# Side-chain swaps in a nanobody designed against ribosomal protein bL21

The target is bacterial large ribosomal subunit protein bL21: MYAVIETGGKQYRVSPGDTIVVETLAGDAGAAVEFDKVLAIGKDDGELVVGKDVAGAKVKGSIKGHDRAPKILVFKFKRKKQYKKTIGHRQNQTSVTIAEILA

The starting nanobody is: QVQLQESGGGLVQAGGSLRLSCAVSGSSSLPDLMGWYRQAPGKQREFVASIFSSGITDYRDSVKGRFTISRDNAKNTVYLQMNSLKPEDTAVYYCNAVDFSSSSAADVDKYWGQGTQVTVSS

Predicted starting complex, target first:
Amino acid sequence: MYAVIETGGKQYRVSPGDTIVVETLAGDAGAAVEFDKVLAIGKDDGELVVGKDVAGAKVKGSIKGHDRAPKILVFKFKRKKQYKKTIGHRQNQTSVTIAEILA
Amino acid sequence: QVQLQESGGGLVQAGGSLRLSCAVSGSSSLPDLMGWYRQAPGKQREFVASIFSSGITDYRDSVKGRFTISRDNAKNTVYLQMNSLKPEDTAVYYCNAVDFSSSSAADVDKYWGQGTQVTVSS
């Protein structure tokens, strides 16, 4: 059994026990989280369920931790041609462990 | 309105291959979820394969490794490549599309094609 959820404008295929990396969520490591935008549920019998049949479905998990996305290299140039400065930039993200799919 | 037109069905011997196409019209882009279902005579319609706009795919276990779903967003077309066909794959194959609303996943529009016959002889 799996679900396809949408969070942070992205889609994730998830099953119980999976860890996914999503856009930053509020909460400390171990905090409960709930995803209520469930697009589809794939059942073990091979049935794919969408629309009204997934109404009220939820995916529960817990925050594993927060981290920054891989470094993005950004170049800046100053009017003084004596130096070139490179600035590293990272975006925040949250790791979530999936606990259960409530259909 | 979104309209789906299947093509590429026909008669093929066991072990052969077919490629089904599903052309989508009435929309500027492919719907978020595209899929293939099939129905053999006297049986219920069953899921075959699906593909999301993100590239997430799924397959019925009996077709895994033999069938491949793909989408061509530039041509607004979804394909089902069917290899190593078996007589039990004989069915009418339907293209399916699902549009999700921005506010609720439960409030979706579903569209079906008219189907294309696939017959696999032994």

The target site combines strand residues (Y2, V4, Q11 to R13, L39, A40, G46 to L48, V50), loop residues (K37, V38, D45, G51, A55) and helical K52 and D53. Numbering is sequential along each chain, not by an antibody scheme, and residues belong to the nanobody unless marked as the target's.

Every structure and binding outcome here is computed rather than measured. The starting design, which has no reliably modelled pose, is the first running best.

## 1. S54V and I56D

Scoring S54V with I56D suggests essentially unchanged binding. In CDR2, V54 finds no steady partner and D56 only grazes target R13. Neither swap is kept.

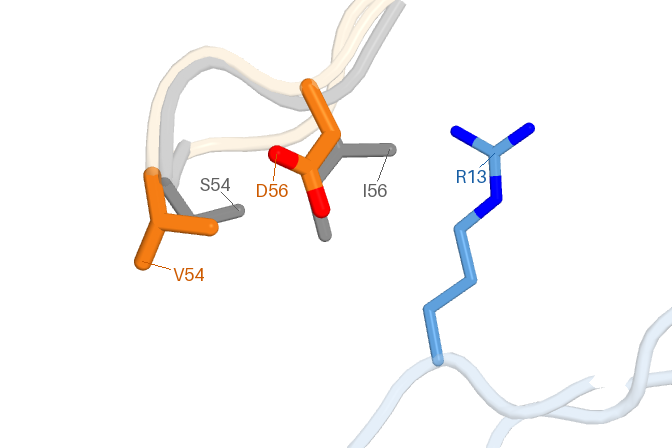
S54V and I56D near target R13, with the old binder laid onto the new pose; old side chains are gray, new ones orange and target residues blue. Throughout, dashed lines are the polar contacts of just the one model drawn; the description keeps to bonds found in a majority of the models.

## 2. D58N

Judged against the running best, D58N confers greatly improved predicted binding. A defined pose appears, with N58 in CDR2 resting on target Y2 and hydrogen bonding to target R13. A neutral amide is easier to bury than a carboxylate, which may explain the gain. This variant becomes the running best.

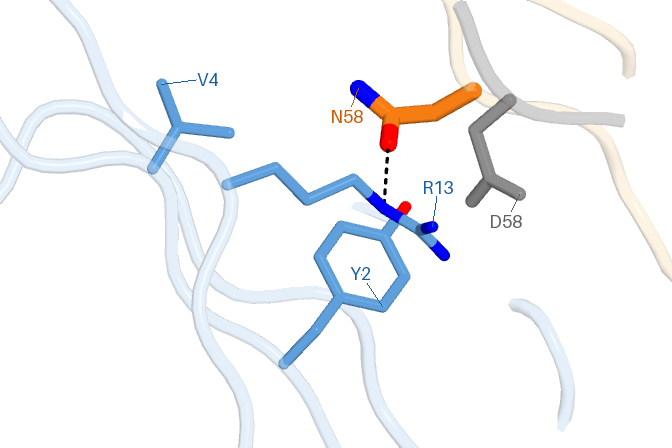
D58N with target Y2, V4 and R13.

## 3. L33F and F100D

L33F with F100D is expected to leave binding about unchanged. In CDR1, F33 packs against target L48 and V50, which leucine only brushed, while position 100 in CDR3 loses target L39. Contacts form elsewhere with target Q11, A40 and L48, but A105 and A106 lose theirs. Gains and losses may cancel, and the pair is dropped.

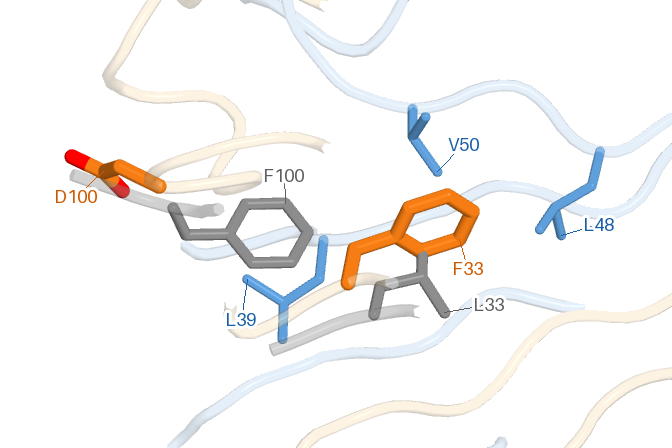
L33F and F100D with target L39, L48 and V50.

## 4. V98L and S102F

The predicted outcome of V98L with S102F is a loss of binding. Position 98 still packs against target V50, but position 102 loses its light touch on target K37, and A105 and A106 leave target L39 and A55. The added bulk may displace CDR3. Both swaps are discarded.

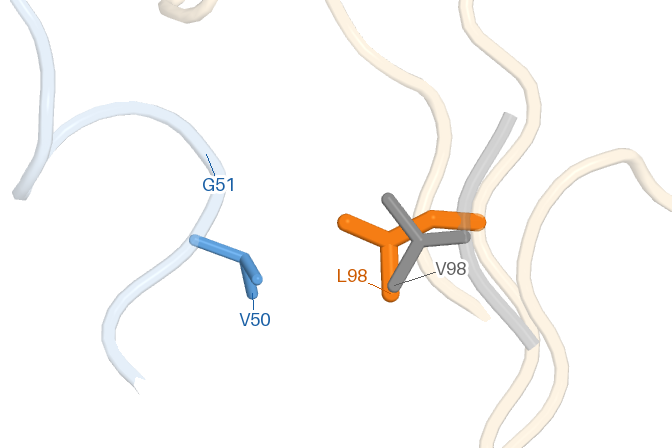
V98L with target V50 and G51.

## 5. F100L

All told, the F100L variant is predicted to bind much more weakly. F100 lay against target L39, and with leucine no reliable pose remains. Lost ring packing is an incomplete explanation, since aspartate was tolerated here alongside F33. F100 stays.

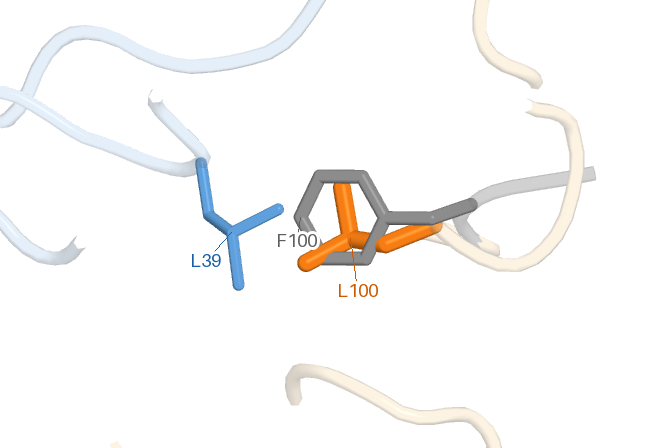
F100L beside target L39.

## 6. S102W and A106G

Scoring S102W with A106G suggests far poorer binding. S102 skimmed target K37 and A106 packed against target A55, whereas the variant has no dependable pose. Tryptophan may crowd the site, or glycine may loosen CDR3. Neither is kept.

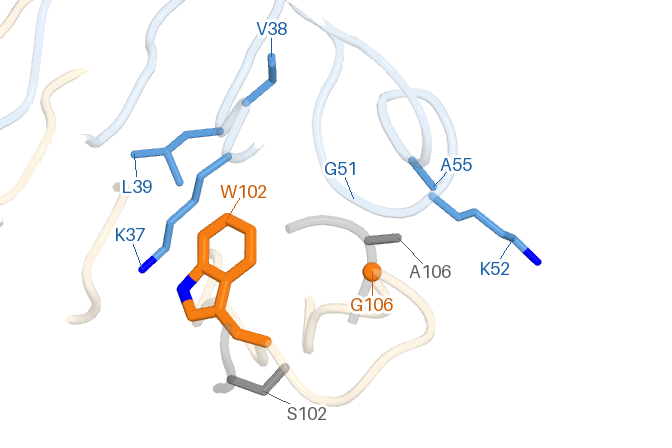
S102W and A106G with target K37, L39, K52 and A55.

## 7. S50T and F52Y

Judged against the running best, S50T with F52Y confers sharply diminished predicted binding. In CDR2, S50 barely reached target L48, while F52 sat against target V4 and L39. The pose becomes uncertain, perhaps because an added methyl or hydroxyl fits poorly. The pair is dropped.

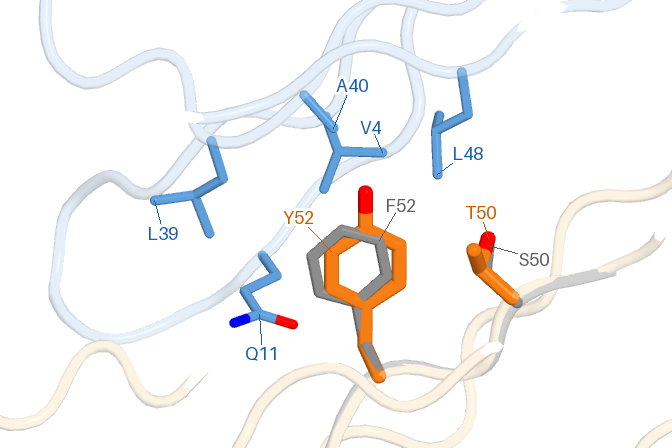
S50T and F52Y, laid onto the earlier pose, with target V4, L39 and L48.

## 8. L33F

L33F alone is expected to weaken binding greatly. The light contact of L33 with target L48 and V50 gives way to no settled pose. The contacts do not explain this, since the ring packed there in variant 3, so its effect seems to depend on other positions. The running best stands.

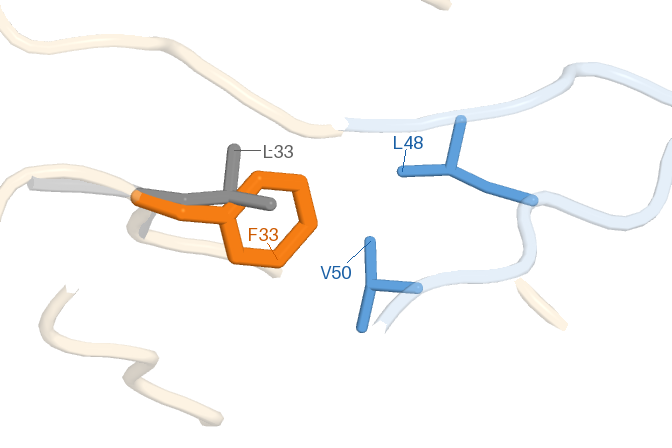
L33F, laid onto the earlier pose, with target L48 and V50.

## 9. S54Y and T57S

The predicted outcome of S54Y with T57S is a large loss. S54 packed against and hydrogen bonded to target Q11, and T57 grazed target R13. The variant cannot be placed with confidence. Tyrosine may be too large, though its effect is not isolated. Both swaps are discarded.

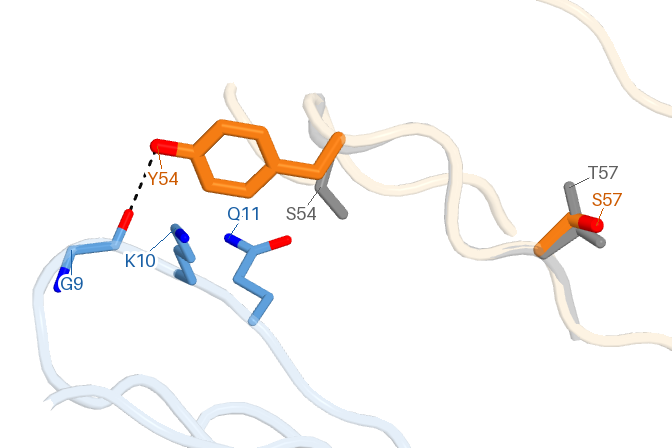
S54Y and T57S with target G9, K10 and Q11.

## 10. S54T

All told, the S54T variant is predicted to bind more weakly. Threonine keeps both the hydrogen bond and the packing with target Q11, so the contacts do not explain the loss. Its branched side chain may strain this part of CDR2. The swap is dropped.

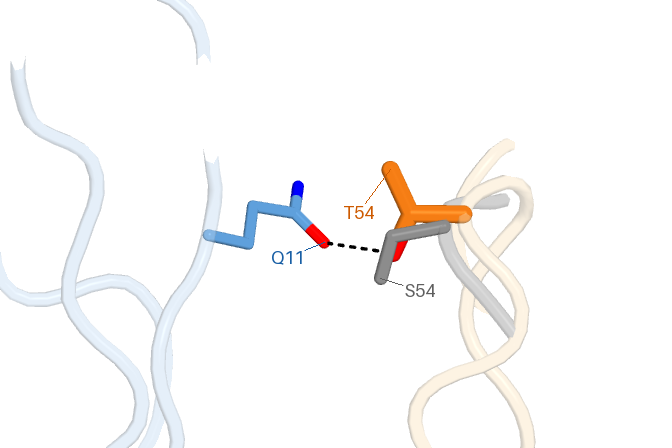
S54T beside target Q11.

## 11. F52Y

Scoring F52Y alone suggests far poorer binding. Packing against target V4 and L39 gives way to an uncertain pose, so this swap could by itself account for variant 7. These nonpolar side chains probably offer a buried hydroxyl no partner. F52 stays.

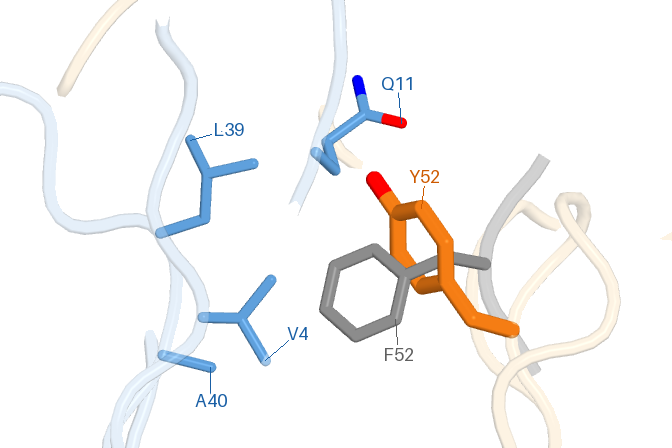
F52Y with target V4, Q11, L39 and A40.

## 12. A106Q

Judged against the running best, A106Q confers no clear change in predicted binding. Glutamine packs against target A55 as alanine did, and N58 gains a hydrogen bond to target Y2. Position 106 appears to have room for a longer side chain without profiting from it. Alanine is retained.

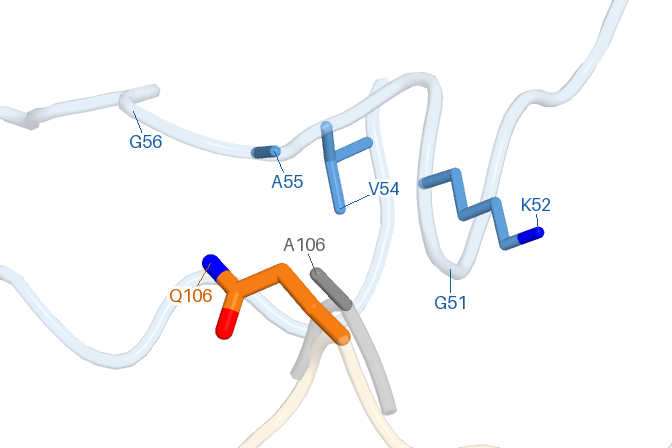
A106Q with target G51, K52 and A55.

## 13. L33F and V108S

L33F with V108S is expected to strengthen binding. F33 packs against target L48 and V50, and position 108 in CDR3 trades packing on target G51 for a hydrogen bond to the backbone of target K52. Y37 and N58 gain contact with target L48, and F100 with target V50.

This variant differs from variant 8 only by V108S, so serine makes the difference when F33 is present, perhaps by letting CDR3 settle. The pair becomes the running best.

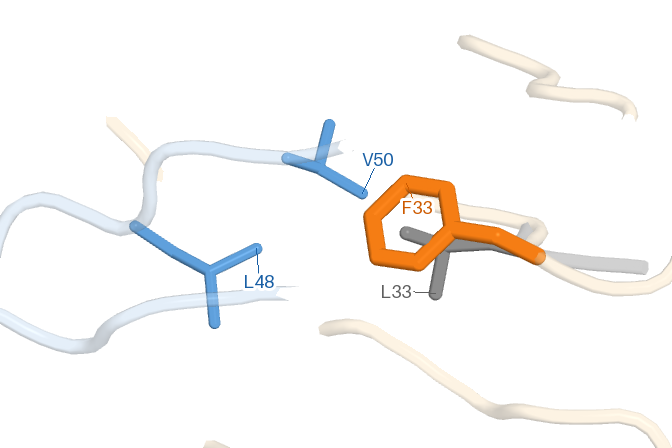
L33F with target L48 and V50.

## 14. N58H and K110E

The predicted outcome of N58H with K110E is a large loss. N58 packed against target Y2 and L48 and hydrogen bonded to target R13, while K110 in CDR3 formed a salt bridge with target D53. No reliable pose survives. Glutamate would plausibly repel target D53, but histidine may also fit badly. Neither is kept.

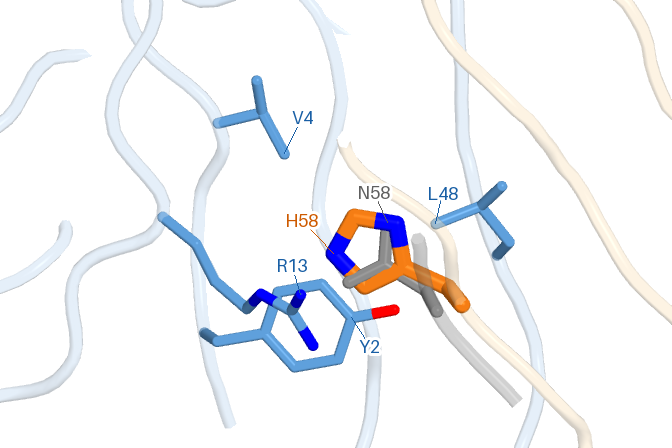
N58H with target Y2, V4, R13 and L48.

## 15. I56L and N58R

All told, the variant with I56L and N58R is predicted to bind much more weakly. I56 fitted against target V4, Q11 and Y12, beside the contacts of N58, and the pose is now uncertain. Leucine changes the packing shape, and arginine brings like charge toward target R13. Either could be responsible, and both are dropped.

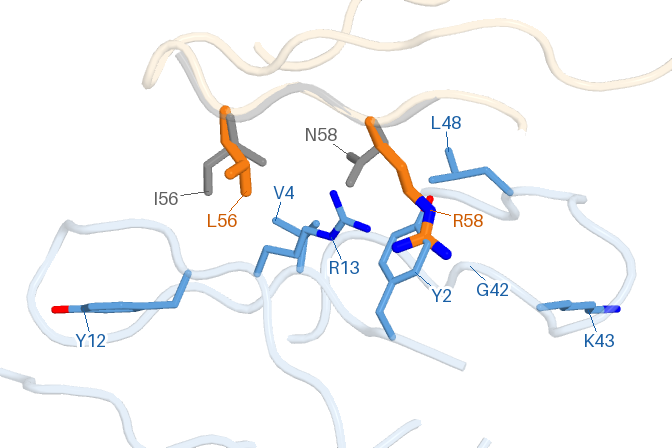
I56L and N58R, laid onto the earlier pose, with target Y2, V4, Y12, R13 and L48.

## 16. F52L and S54N

Scoring F52L with S54N suggests far poorer binding. F52 covered target V4, Q11 and L39, and S54 hydrogen bonded to target Q11, but the variant has no dependable pose. Leucine may underfill the ring's space, or asparagine may crowd position 54. The running best stands.

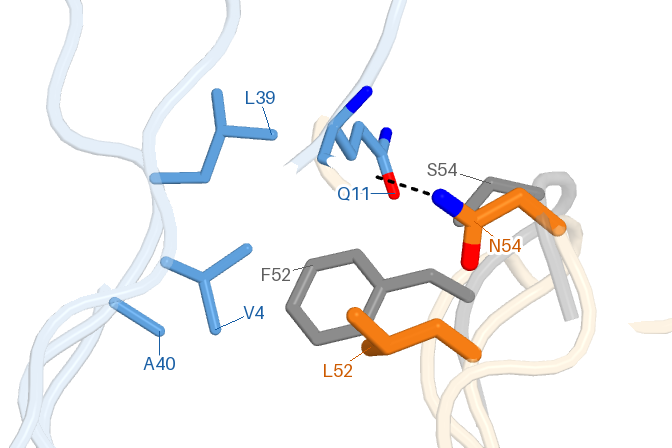
F52L and S54N with target V4, Q11, L39 and A40.

## 17. S54G and T57L

Judged against the running best, S54G with T57L confers improved predicted binding. G54 hydrogen bonds to target Q11 through its backbone. Position 57 gives up a backbone hydrogen bond to target R13 and now only brushes it, and N58 leaves target L48. Meanwhile F52 gains target A40, S53 hydrogen bonds to target Q11, and I56 reaches target R13. Glycine may let CDR2 seat more closely, though neither swap is tested alone. Both are carried forward.

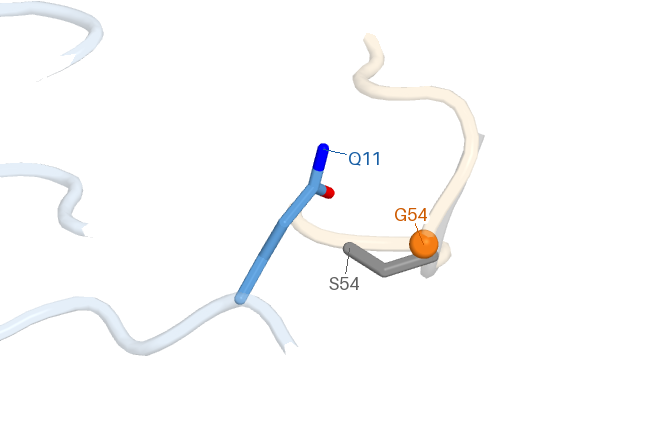
S54G beside target Q11.

## The resulting design and what the target wants

Variant 17 is the best overall. It carries L33F, S54G, T57L, D58N and V108S, has a confidently modelled interface, and is predicted to bind far better than the start.

Its sequence is: QVQLQESGGGLVQAGGSLRLSCAVSGSSSLPDFMGWYRQAPGKQREFVASIFSGGILNYRDSVKGRFTISRDNAKNTVYLQMNSLKPEDTAVYYCNAVDFSSSSAADSDKYWGQGTQVTVSS

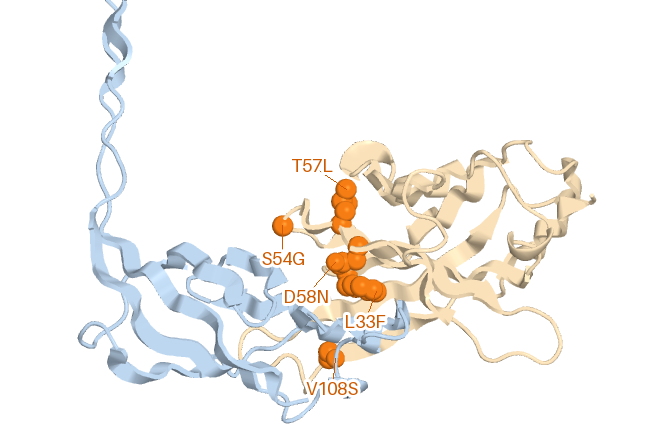
The whole final complex, with the target pale blue, the binder pale orange and side chains that differ from the start as orange spheres.

The predictions favor nonpolar cover for the target's hydrophobic residues: F52 against target V4, L39 and A40, I56 against target V4 and Y12, and V98 and F100 around target V50. F33 suits target L48 and V50 when accompanied by S108, whose small polar side chain lies by the backbone of target K52.

Among polar contacts, they favor a neutral amide at 58 for target Y2 and R13, and small residues, S53 and G54, beside target Q11. The model also pairs positive K110 with target D53 and framework R60 with target E47, while Y37, S101 and S102 add hydrogen bonds involving backbone. None of these supporting contacts is tested singly.

The clearest swaps to avoid are F52Y, F100L, S54T, L33F on its own, and a return to aspartate at 58. The predictions also disfavor large rings at 54 or 102, histidine or arginine at 58, and glutamate at 110, although that evidence comes only from paired swaps.